Side-chain changes in a minibinder against a bacterial phospholipase/carboxylesterase/thioesterase domain-containing protein

Target sequence: MAARYPVDRTRVLLTGMSDGATYALLCGFREGMPFTHLAPMCGVLHPILLANGDLGRARGRPVYLVHGALDWMFPIYTAHLARQALEAAGARLVYREVEDLSHTYPRDENPRVLDWLAADATA

Starting binder: HRDDDDPLVIRVRIRRDDDNVMSFIISAGDDGVTVRIEFVIEPVDRDDRSFYIIDVHFDSDLDDDAVRRFLDEHPEAIADAIADAILEFLESS

Here is the predicted structure of the unmutated complex.
């Protein structure tokens, strides 16, 4: 893991697409993890997070949630449920609903996510 | 595979694919459900600093019913394995 510059360990992003996004959320709220920011792309918030209490660790956490409005595999209502649960848990949520996107990697979001990661967003 | 009392064995195998890409193979079950998960760990440069971006990628036939059932039925065990692998890798670097 060679870096060109010193690594800023106050900003460690965990991200993924589809099942990778679902597991980024499952892993990201676990105790003792080094992840500071989460960017789940086109995944779901697994209901086990409500049942096992891990979602309580979302309070104050920066999360960049992206979903396609036309997603046929994970219909848009699943993103609305995830948004509602993360907001209720107190996450510092950026929610991006991409109107013309299906279940496809939202590559145009990448520069936005990087800008968000680099900013001092935590209060 | 229809016997809920059988212990779930999750095996994690770490393979270095190149300098910036690490992969973990998670295999589970006595009948050979295998889920390949790759972590692309990239230092991304900004303002003379680098940030780690860890991208979780599932590289398996996700339309396979057995794979879907495994992922749906074992979320905590799989998440534990993923998180432990990432932690161990980051701590060793």
């Amino acid at each position: 893991m060679a870096a060109r510059y010193p690594v800023d360990r106050t900003r460690v992003l965990l991200t993924g697409m589809s099942d990778g996004a679902t597991y980024a959320l499952l892993c990201g709220f676990r105790e003792g993890m080094p992840f500071t920011h989460l960017a789940p792309m086109c995944g779901v918030l697994h209901p086990i997070l409500l049942a096992n209490g891990d979602l309580g660790r979302a309070r104050g956490r920066p999360v960049y949630l992206v979903h396609g409005a036309l997603d046929w595999m994970f219909p848009i209502y699943t993103a609305h449920l995830a948004r509602q649960a993360l907001e209720a848990a107190g996450a510092r949520l950026v929610y991006r609903e991409v109107e013309d996107l299906s279940h496809t990697y939202p590559r145009d979001e990448n520069p936005r996510v990087l800008d968000w990661l680099a900013a001092d967003a935590t209060a | 595979h229809r016997d809920d009392d059988d212990p779930l064995v999750i095996r994690v195998r770490i393979r270095r694919d190149d300098d910036n890409v690490m992969s973990f193979i998670i295999s589970a079950g006595d009948d050979g459900v295998t889920v390949r998960i790759e972590f692309v760990i990239e230092p991304v440069d900004r303002d003379d600093r680098s940030f780690y971006i860890i991208d979780v990628h599932f590289d398996s036939d996700l339309d396979d019913d057995a794979v879907r059932r495994f992922l749906d039925e074992h979320p905590e065990a799989i998440a534990d394995a993923i998180a432990d692998a990432i932690l161990e890798f980051l701590e060793s670097s």

All structures and binding effects here are computed predictions, and none has been measured.

In comparison to the starting binder, the one carrying Tyr52Phe, Asp80Ser and Ala83Gly shows a predicted loss of affinity. Phe52, on strand 4, keeps the tyrosine's contacts. On the helix, Ser80 reduces a salt bridge with target Arg30 to a hydrogen bond, and Gly83 lacks the methyl that rested against target Met33. The helix changes are the likelier cost, and the starting design remains the incumbent.

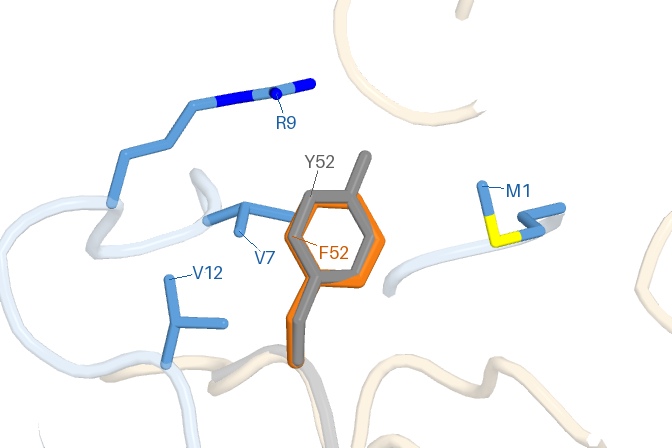
Tyr52Phe near target Val7, Arg9 and Val12, with the old side chain gray, the new one orange and target residues blue. Here and below, any dashes link polar atoms that lie close in one sampled model; a bond that most other predictions lack is treated as absent in the text.

If Asp45Pro, Phe51Gln and Asp55Glu are applied, binding is expected to go down sharply. Phe51 lies against target Asp8, Arg11, Leu117 and Ala118, whereas Gln51 reaches only Pro6. Pro45 leaves target Tyr5, Glu55 moves from target Thr15 to Leu13, and binder Arg46 loses its salt bridge to target Asp115. Replacing a well-seated ring with a polar amide plausibly unsettles strand 4.

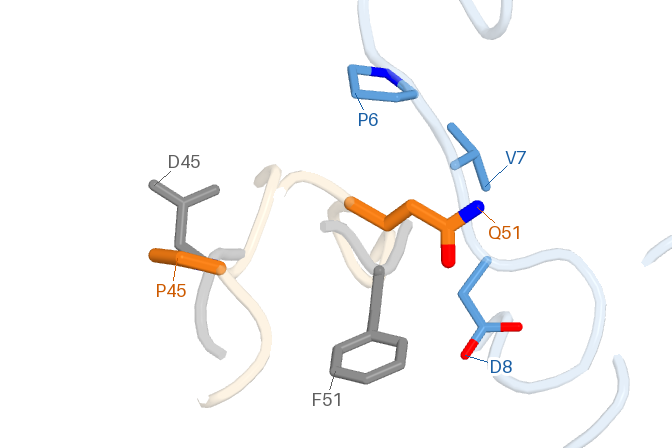
Phe51Gln and Asp45Pro near target Pro6, Val7 and Asp8, with the old binder laid onto the new pose.

With Asp48Ile, Ala83Tyr and Leu90Val applied, predicted binding is much reduced. The original residues touch target Tyr5, Met33 and Pro34 respectively. The variant cannot be placed reliably on the target, so there are no new contacts to interpret, though a tyrosine may be too large for the alanine's spot.

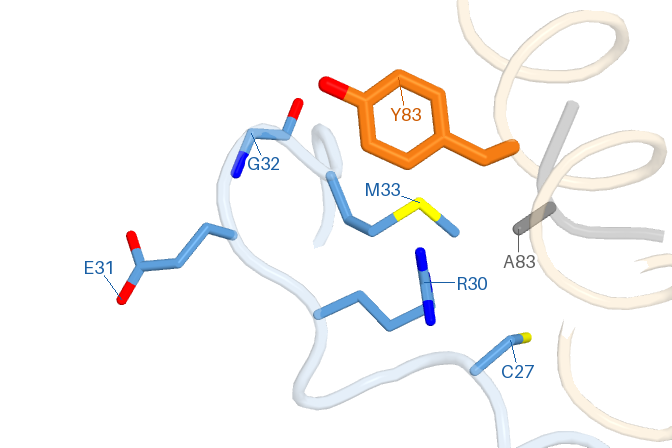
Ala83Tyr near target Cys27, Arg30 and Met33.

Given Asp55Asn, Leu62His and Ile78Gln, the binder is predicted to bind about as before, so the incumbent stays. Asn55 sits against target Thr15 as the aspartate did, suggesting that the charge is dispensable. His62 gives up a faint contact with target Asp19, and Gln78 only grazes target Tyr23. Binder Ile37 now meets that ring, which may compensate.

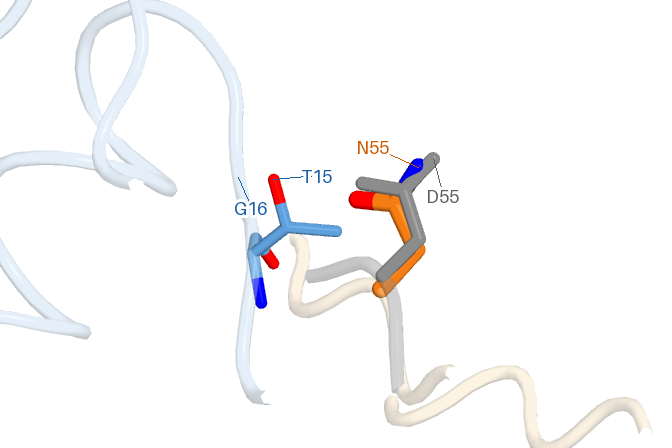
Asp55Asn beside target Thr15 and Gly16.

Judged against the incumbent, Ser23Thr, Ser50Arg and Pro75Leu together confer improved predicted binding. Position 23 stays off the interface. Arg50 loses the serine's contacts with target Tyr5 but keeps its backbone hydrogen bonds to target Pro6 and Asp8. On the helix, Leu75 lies against target Arg30, where the proline met Leu26, His46 and Ile48.

The pose shifts, costing binder Arg68 its salt bridge to target Asp19. In return, binder Tyr52 pairs its backbone with target Arg11, and binder Ile37 and Phe39 reach target Tyr23 and Leu14. Longer strand pairing and more buried nonpolar surface could explain the gain, though no single change can be credited. This variant becomes the incumbent.

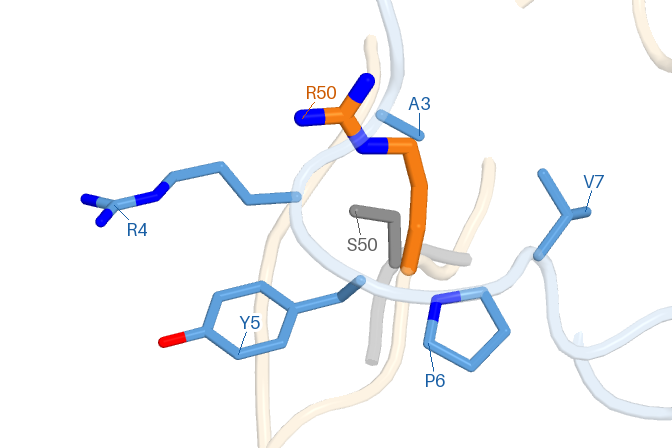
Ser50Arg alongside target Tyr5, Pro6 and Val7.

The grip of the Asp47Asn, Ile82Ser and Glu91Met variant is predicted to loosen. Positions 47 and 91 remain marginal, so suspicion falls on helix position 82. Isoleucine gives target Met33 a greasy partner, while serine offers a hydrogen bond to target Tyr23, probably a poor trade on this nonpolar surface. Binder Tyr52 also loses its pairing with target Arg11.

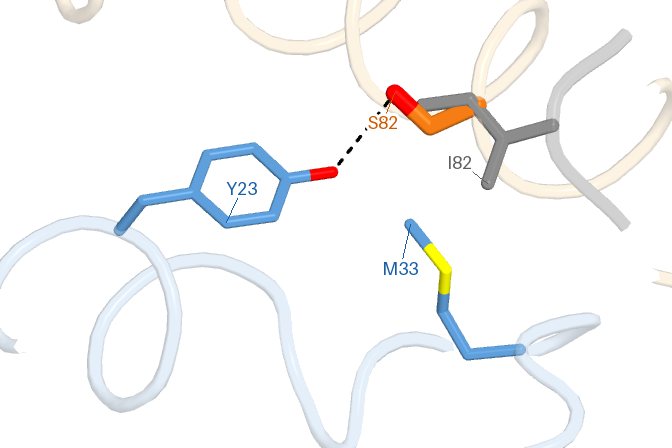
Ile82Ser near target Tyr23 and Met33.

Compared with the incumbent, the binder carrying Ile53Val, Val56Leu and Ala79Ile shows lower predicted affinity. Val53 still touches target Leu13. Leu56 keeps the valine's contacts with target Leu14, Gly20 and Ala24 and adds Tyr23, while Ile79 extends to target Arg30 and Met33. Binder Ile37, however, loses target Tyr23. The extra bulk may be crowding an already filled space.

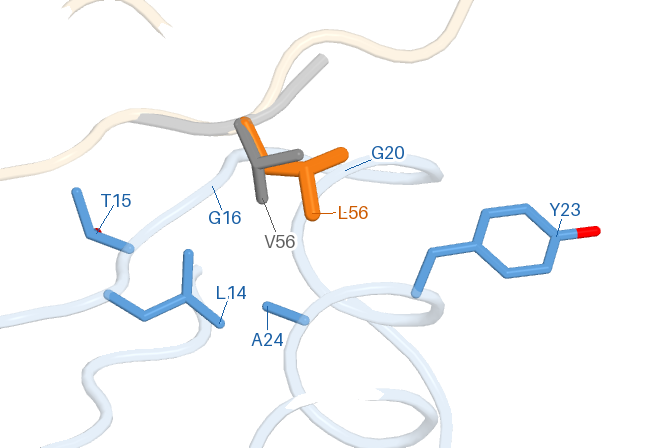
Val56Leu among target Leu14, Gly20, Tyr23 and Ala24.

If Val44Ile, Asp65Glu and Ala79Gly are applied, binding is expected to stay roughly flat. Ile44 meets target Leu114 just as valine did, position 65 stays clear of the target, and Gly79 is as peripheral as the alanine. A new salt bridge from binder Glu91 to target Arg9 brings no evident benefit, and the incumbent is kept.

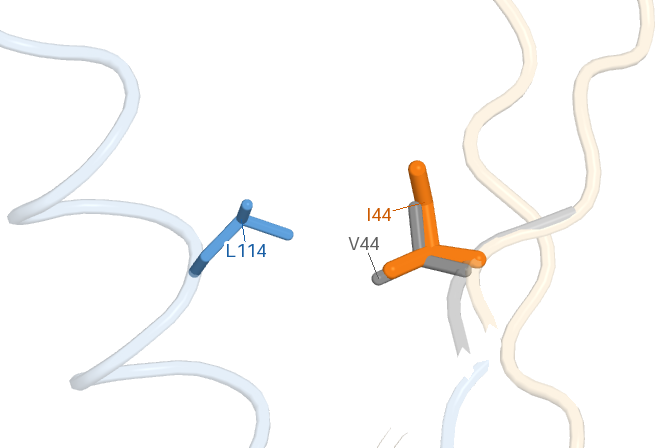
Val44Ile next to target Leu114.

With Arg50Phe, Asp55Val and Ala83Trp applied, modelled binding is far weaker. Phe50 lies against target Tyr5 and Pro6 but drops the backbone hydrogen bond to Pro6, and Val55 still touches target Thr15. Trp83 spreads over target Gly32, Met33 and Pro34, bonding to the Gly32 backbone. Since binder Phe39, Asp45 and Arg46 all lose contacts, the rings may be prying the partners apart.

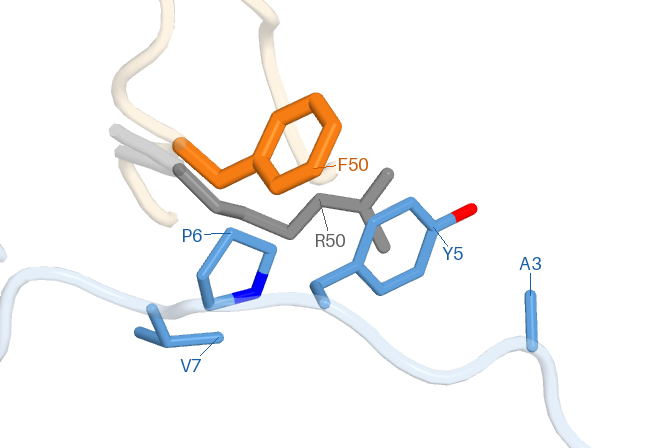
Arg50Phe near target Tyr5, Pro6 and Val7.

Given Val56Ser, Phe58Lys and Arg68Met, the binder is expected to bind much worse. Ser56 swaps nonpolar contact with target Leu14, Gly20 and Ala24 for hydrogen bonds to the target backbone. Lys58 keeps target Tyr23 but leaves Asp19, despite the opposite charges. Met68 gains target Thr22, Tyr23 and Leu26 while losing Ile48. Making this end of strand 4 polar probably sacrifices useful burial.

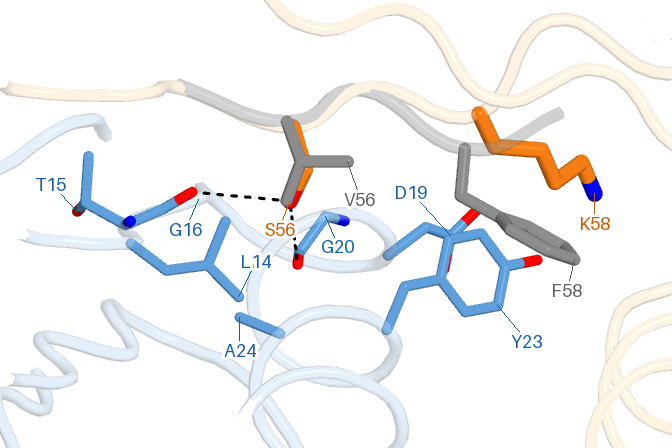
Val56Ser and Phe58Lys near target Leu14, Asp19, Gly20, Tyr23 and Ala24.

Judged against the incumbent, Ile37Val, Arg46Tyr and Leu75Ile confer diminished predicted binding. Val37 retains target Tyr23, and Ile75 adds target Leu26 to its contact with Arg30. Tyr46, on strand 3, covers more of the target helix around Leu114, but turns the salt bridge to Asp115 into a neutral hydrogen bond. That may be the cost, together with binder Arg50's lost backbone bond to target Pro6.

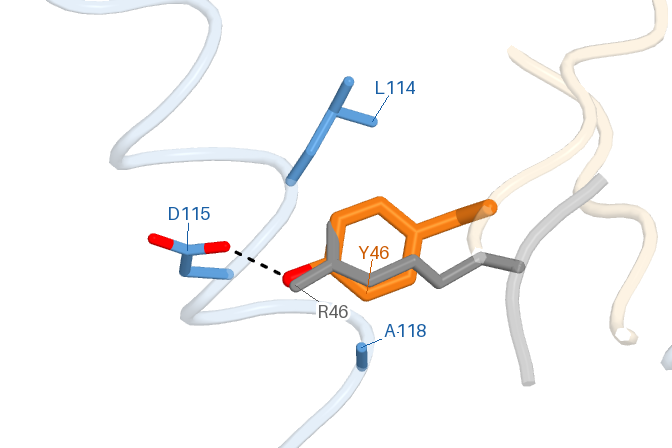
Arg46Tyr against target Leu114, Asp115 and Ala118.

The modelled grip of the Arg49Ser, Ile54Ser and Asp55Ser variant loosens drastically, and no trustworthy complex emerges. In the incumbent, Arg49 forms a salt bridge with target Asp8, Ile54 nestles against target Leu14 and Phe35, and Asp55 touches target Thr15. Serine could still pair through its backbone, so the result suggests that strand 4 also depends on its side chains, for contact or for holding its shape.

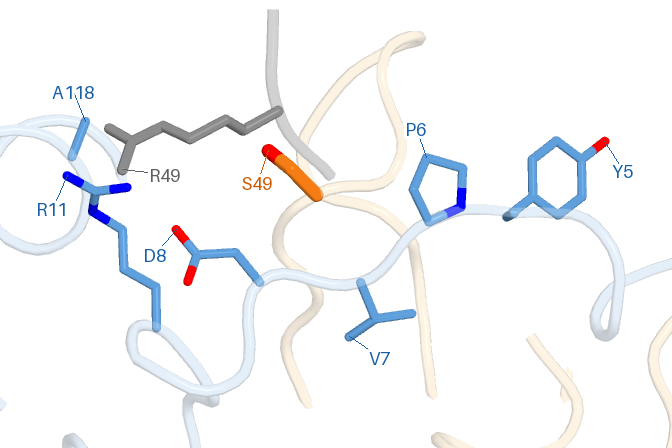
Arg49Ser near target Asp8 and Arg11.

In comparison to the incumbent, the binder carrying Asp48Thr, Arg49Gln and Val56Ile shows a large predicted loss of affinity. Thr48 still meets target Tyr5, but neutral Gln49 forfeits the salt bridge and only skims target Asp8. Ile56, like leucine earlier, reaches target Tyr23. Backbone bonds to target Pro6 and Arg11 disappear, so lost charge and added bulk may both be disturbing the strand pairing.

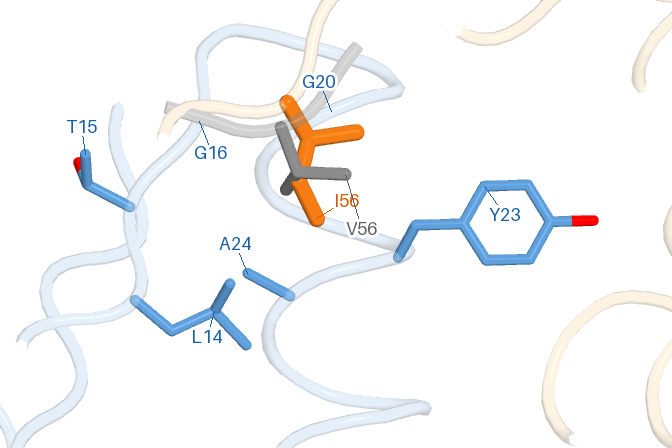
Val56Ile among target Leu14, Gly20, Tyr23 and Ala24.

If Arg46His, Arg50His and Leu90Tyr are applied, binding is expected to go down steeply. His46 makes only a hydrogen bond where arginine had a salt bridge to target Asp115. His50 touches target Tyr5 but loses the backbone bonds to Pro6 and Asp8, so a ring here again coincides with frayed pairing. Tyr90 adds target Val7 to the leucine's Val12 and Pro34, evidently too little to compensate.

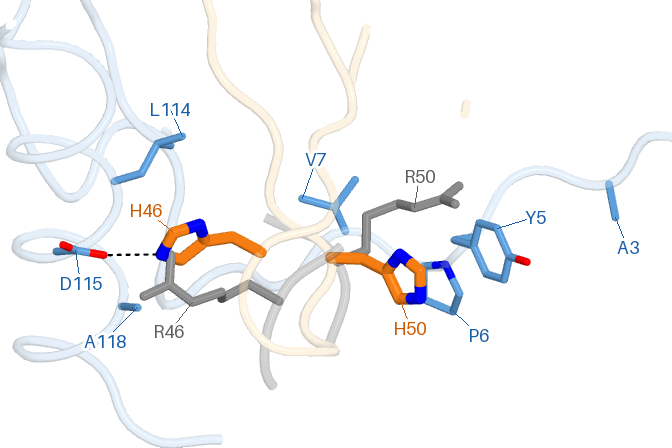
Arg50His near target Tyr5 and Pro6, and Arg46His near target Leu114 and Asp115.

With Ile14Glu, Asp48Gly and Leu62Pro applied, predicted binding is enhanced. Position 14 is off the interface, and Gly48 just brushes target Tyr5 and Pro6 as binder Arg50 takes up contact with Tyr5. Loop residue Leu62 had no lasting partner, but Pro62 settles against target Asp19 and Thr22 and hydrogen-bonds through its backbone to target His46. Proline may steady this loop while glycine eases the other, outweighing binder Asp61's new proximity to the like-charged target Asp19. All these changes pass into the new incumbent.

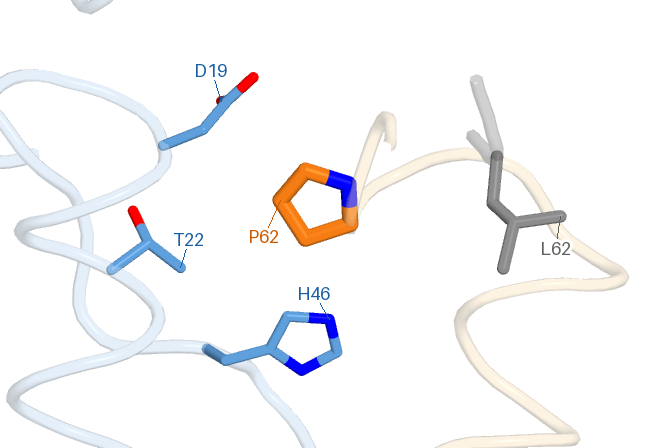
Leu62Pro near target Asp19, Thr22 and His46, with the old binder laid onto the new pose.

Given Arg46Tyr, Leu71Tyr and Ser93Asn, the binder is predicted to bind worse. Tyr46 again gives up the salt bridge to target Asp115, and terminal Asn93 remains marginal. Leu71 was scarcely engaged, whereas Tyr71 reaches target Leu26, Ile48 and Leu49 and hydrogen-bonds to target Asp54. Meanwhile binder Pro62 loses target Thr22 and His46, so the new ring may come at that loop's expense.

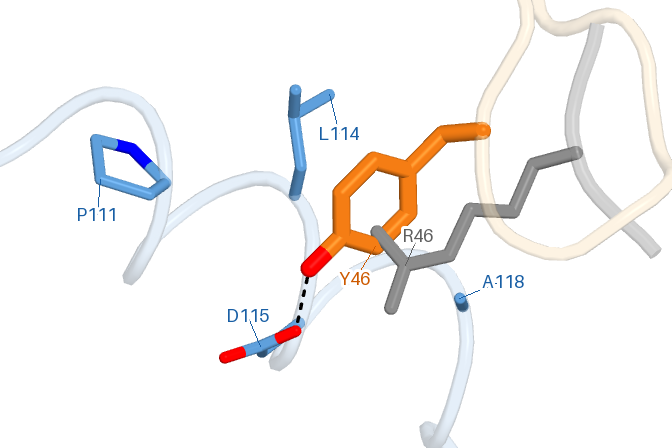
Arg46Tyr near target Pro111, Leu114, Asp115 and Ala118.

Judged against the incumbent, Phe58Asn, Asp61Pro and Leu90Lys confer greatly diminished predicted binding. Asn58 hydrogen-bonds to target Tyr23 but loses Asp19, and Pro61 removes the like charge near Asp19. Lys90 trades a backbone bond to target Arg9 for contacts with Thr10 and a salt bridge to Asp8. The pose shifts and binder Arg49 loses its own bridge to that aspartate, suggesting competition on top of the missing ring at 58.

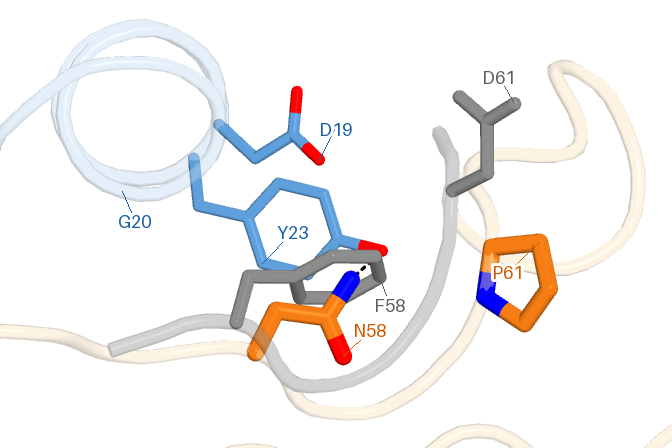
Phe58Asn and Asp61Pro near target Asp19, Gly20 and Tyr23.

The grip of the Arg49Trp, Phe58Ile and Asp63Phe variant is predicted to loosen greatly. Trp49 lies along target Pro6, Val7 and Asp8 but cannot form a salt bridge. Ile58 keeps the phenylalanine's partners, and Phe63 moves from the fringe of target His46 to target Met73 and Phe74. Binder Tyr52 loses its pairing with target Arg11, and binder Val56 leaves target Ala24. The added hydrophobic contact apparently cannot make up for these losses.

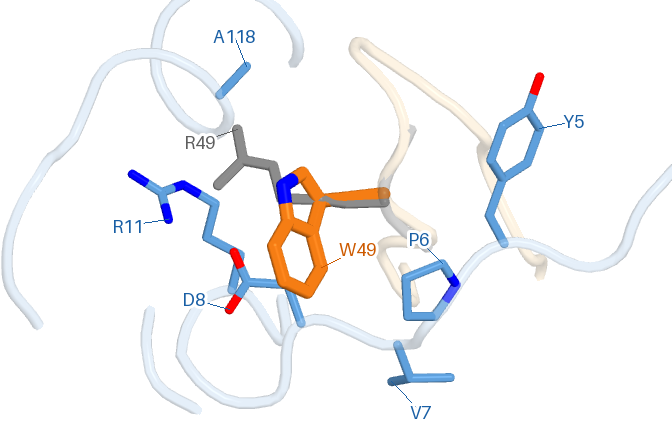
Arg49Trp near target Pro6, Val7, Asp8 and Arg11.

The best design overall carries Ile14Glu, Ser23Thr, Asp48Gly, Ser50Arg, Leu62Pro and Pro75Leu. It is predicted to bind better than the starting design, with a confidently modelled interface.

Final binder: HRDDDDPLVIRVRERRDDDNVMTFIISAGDDGVTVRIEFVIEPVDRDGRRFYIIDVHFDSDPDDDAVRRFLDEHLEAIADAIADAILEFLESS

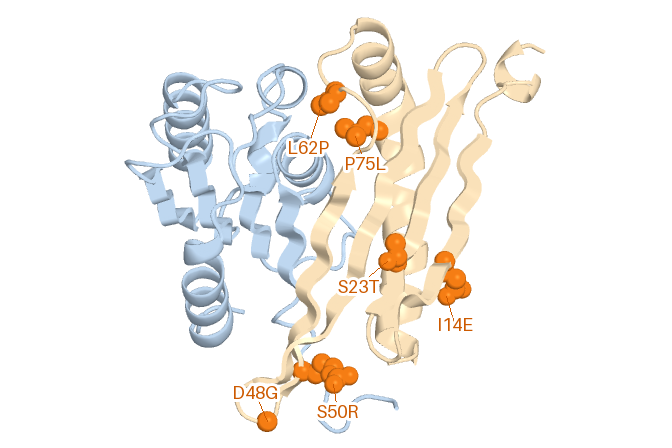
The whole final complex, with the target pale blue, the binder pale orange and the side chains that differ from the start as orange spheres.

Because changes always came in groups, the preferences at individual positions are inferences. The predictions favor a binder whose strand 4 pairs with the target backbone from Pro6 to Thr15. Along that strand they favor Phe51 against target Leu117 and Ala118, hydrophobic Ile54 against target Leu14 and Phe35, compact Val56 by target Gly20 and Ala24, and aromatic Phe58 against target Tyr23. Position 55 accepts aspartate or asparagine.

They also favor binder Arg46 and Arg49 as partners for target Asp115 and Asp8, arginine over a ring at 50, and glycine and proline in the loops at 48 and 62. On the helix, they favor nonpolar Ile82 near target Met33, with alanine at 83 and leucine at 90. The things to avoid are polar or larger residues at 56, large rings at 83, loss of either salt-bridging arginine, and new side-chain contacts that cost backbone pairing.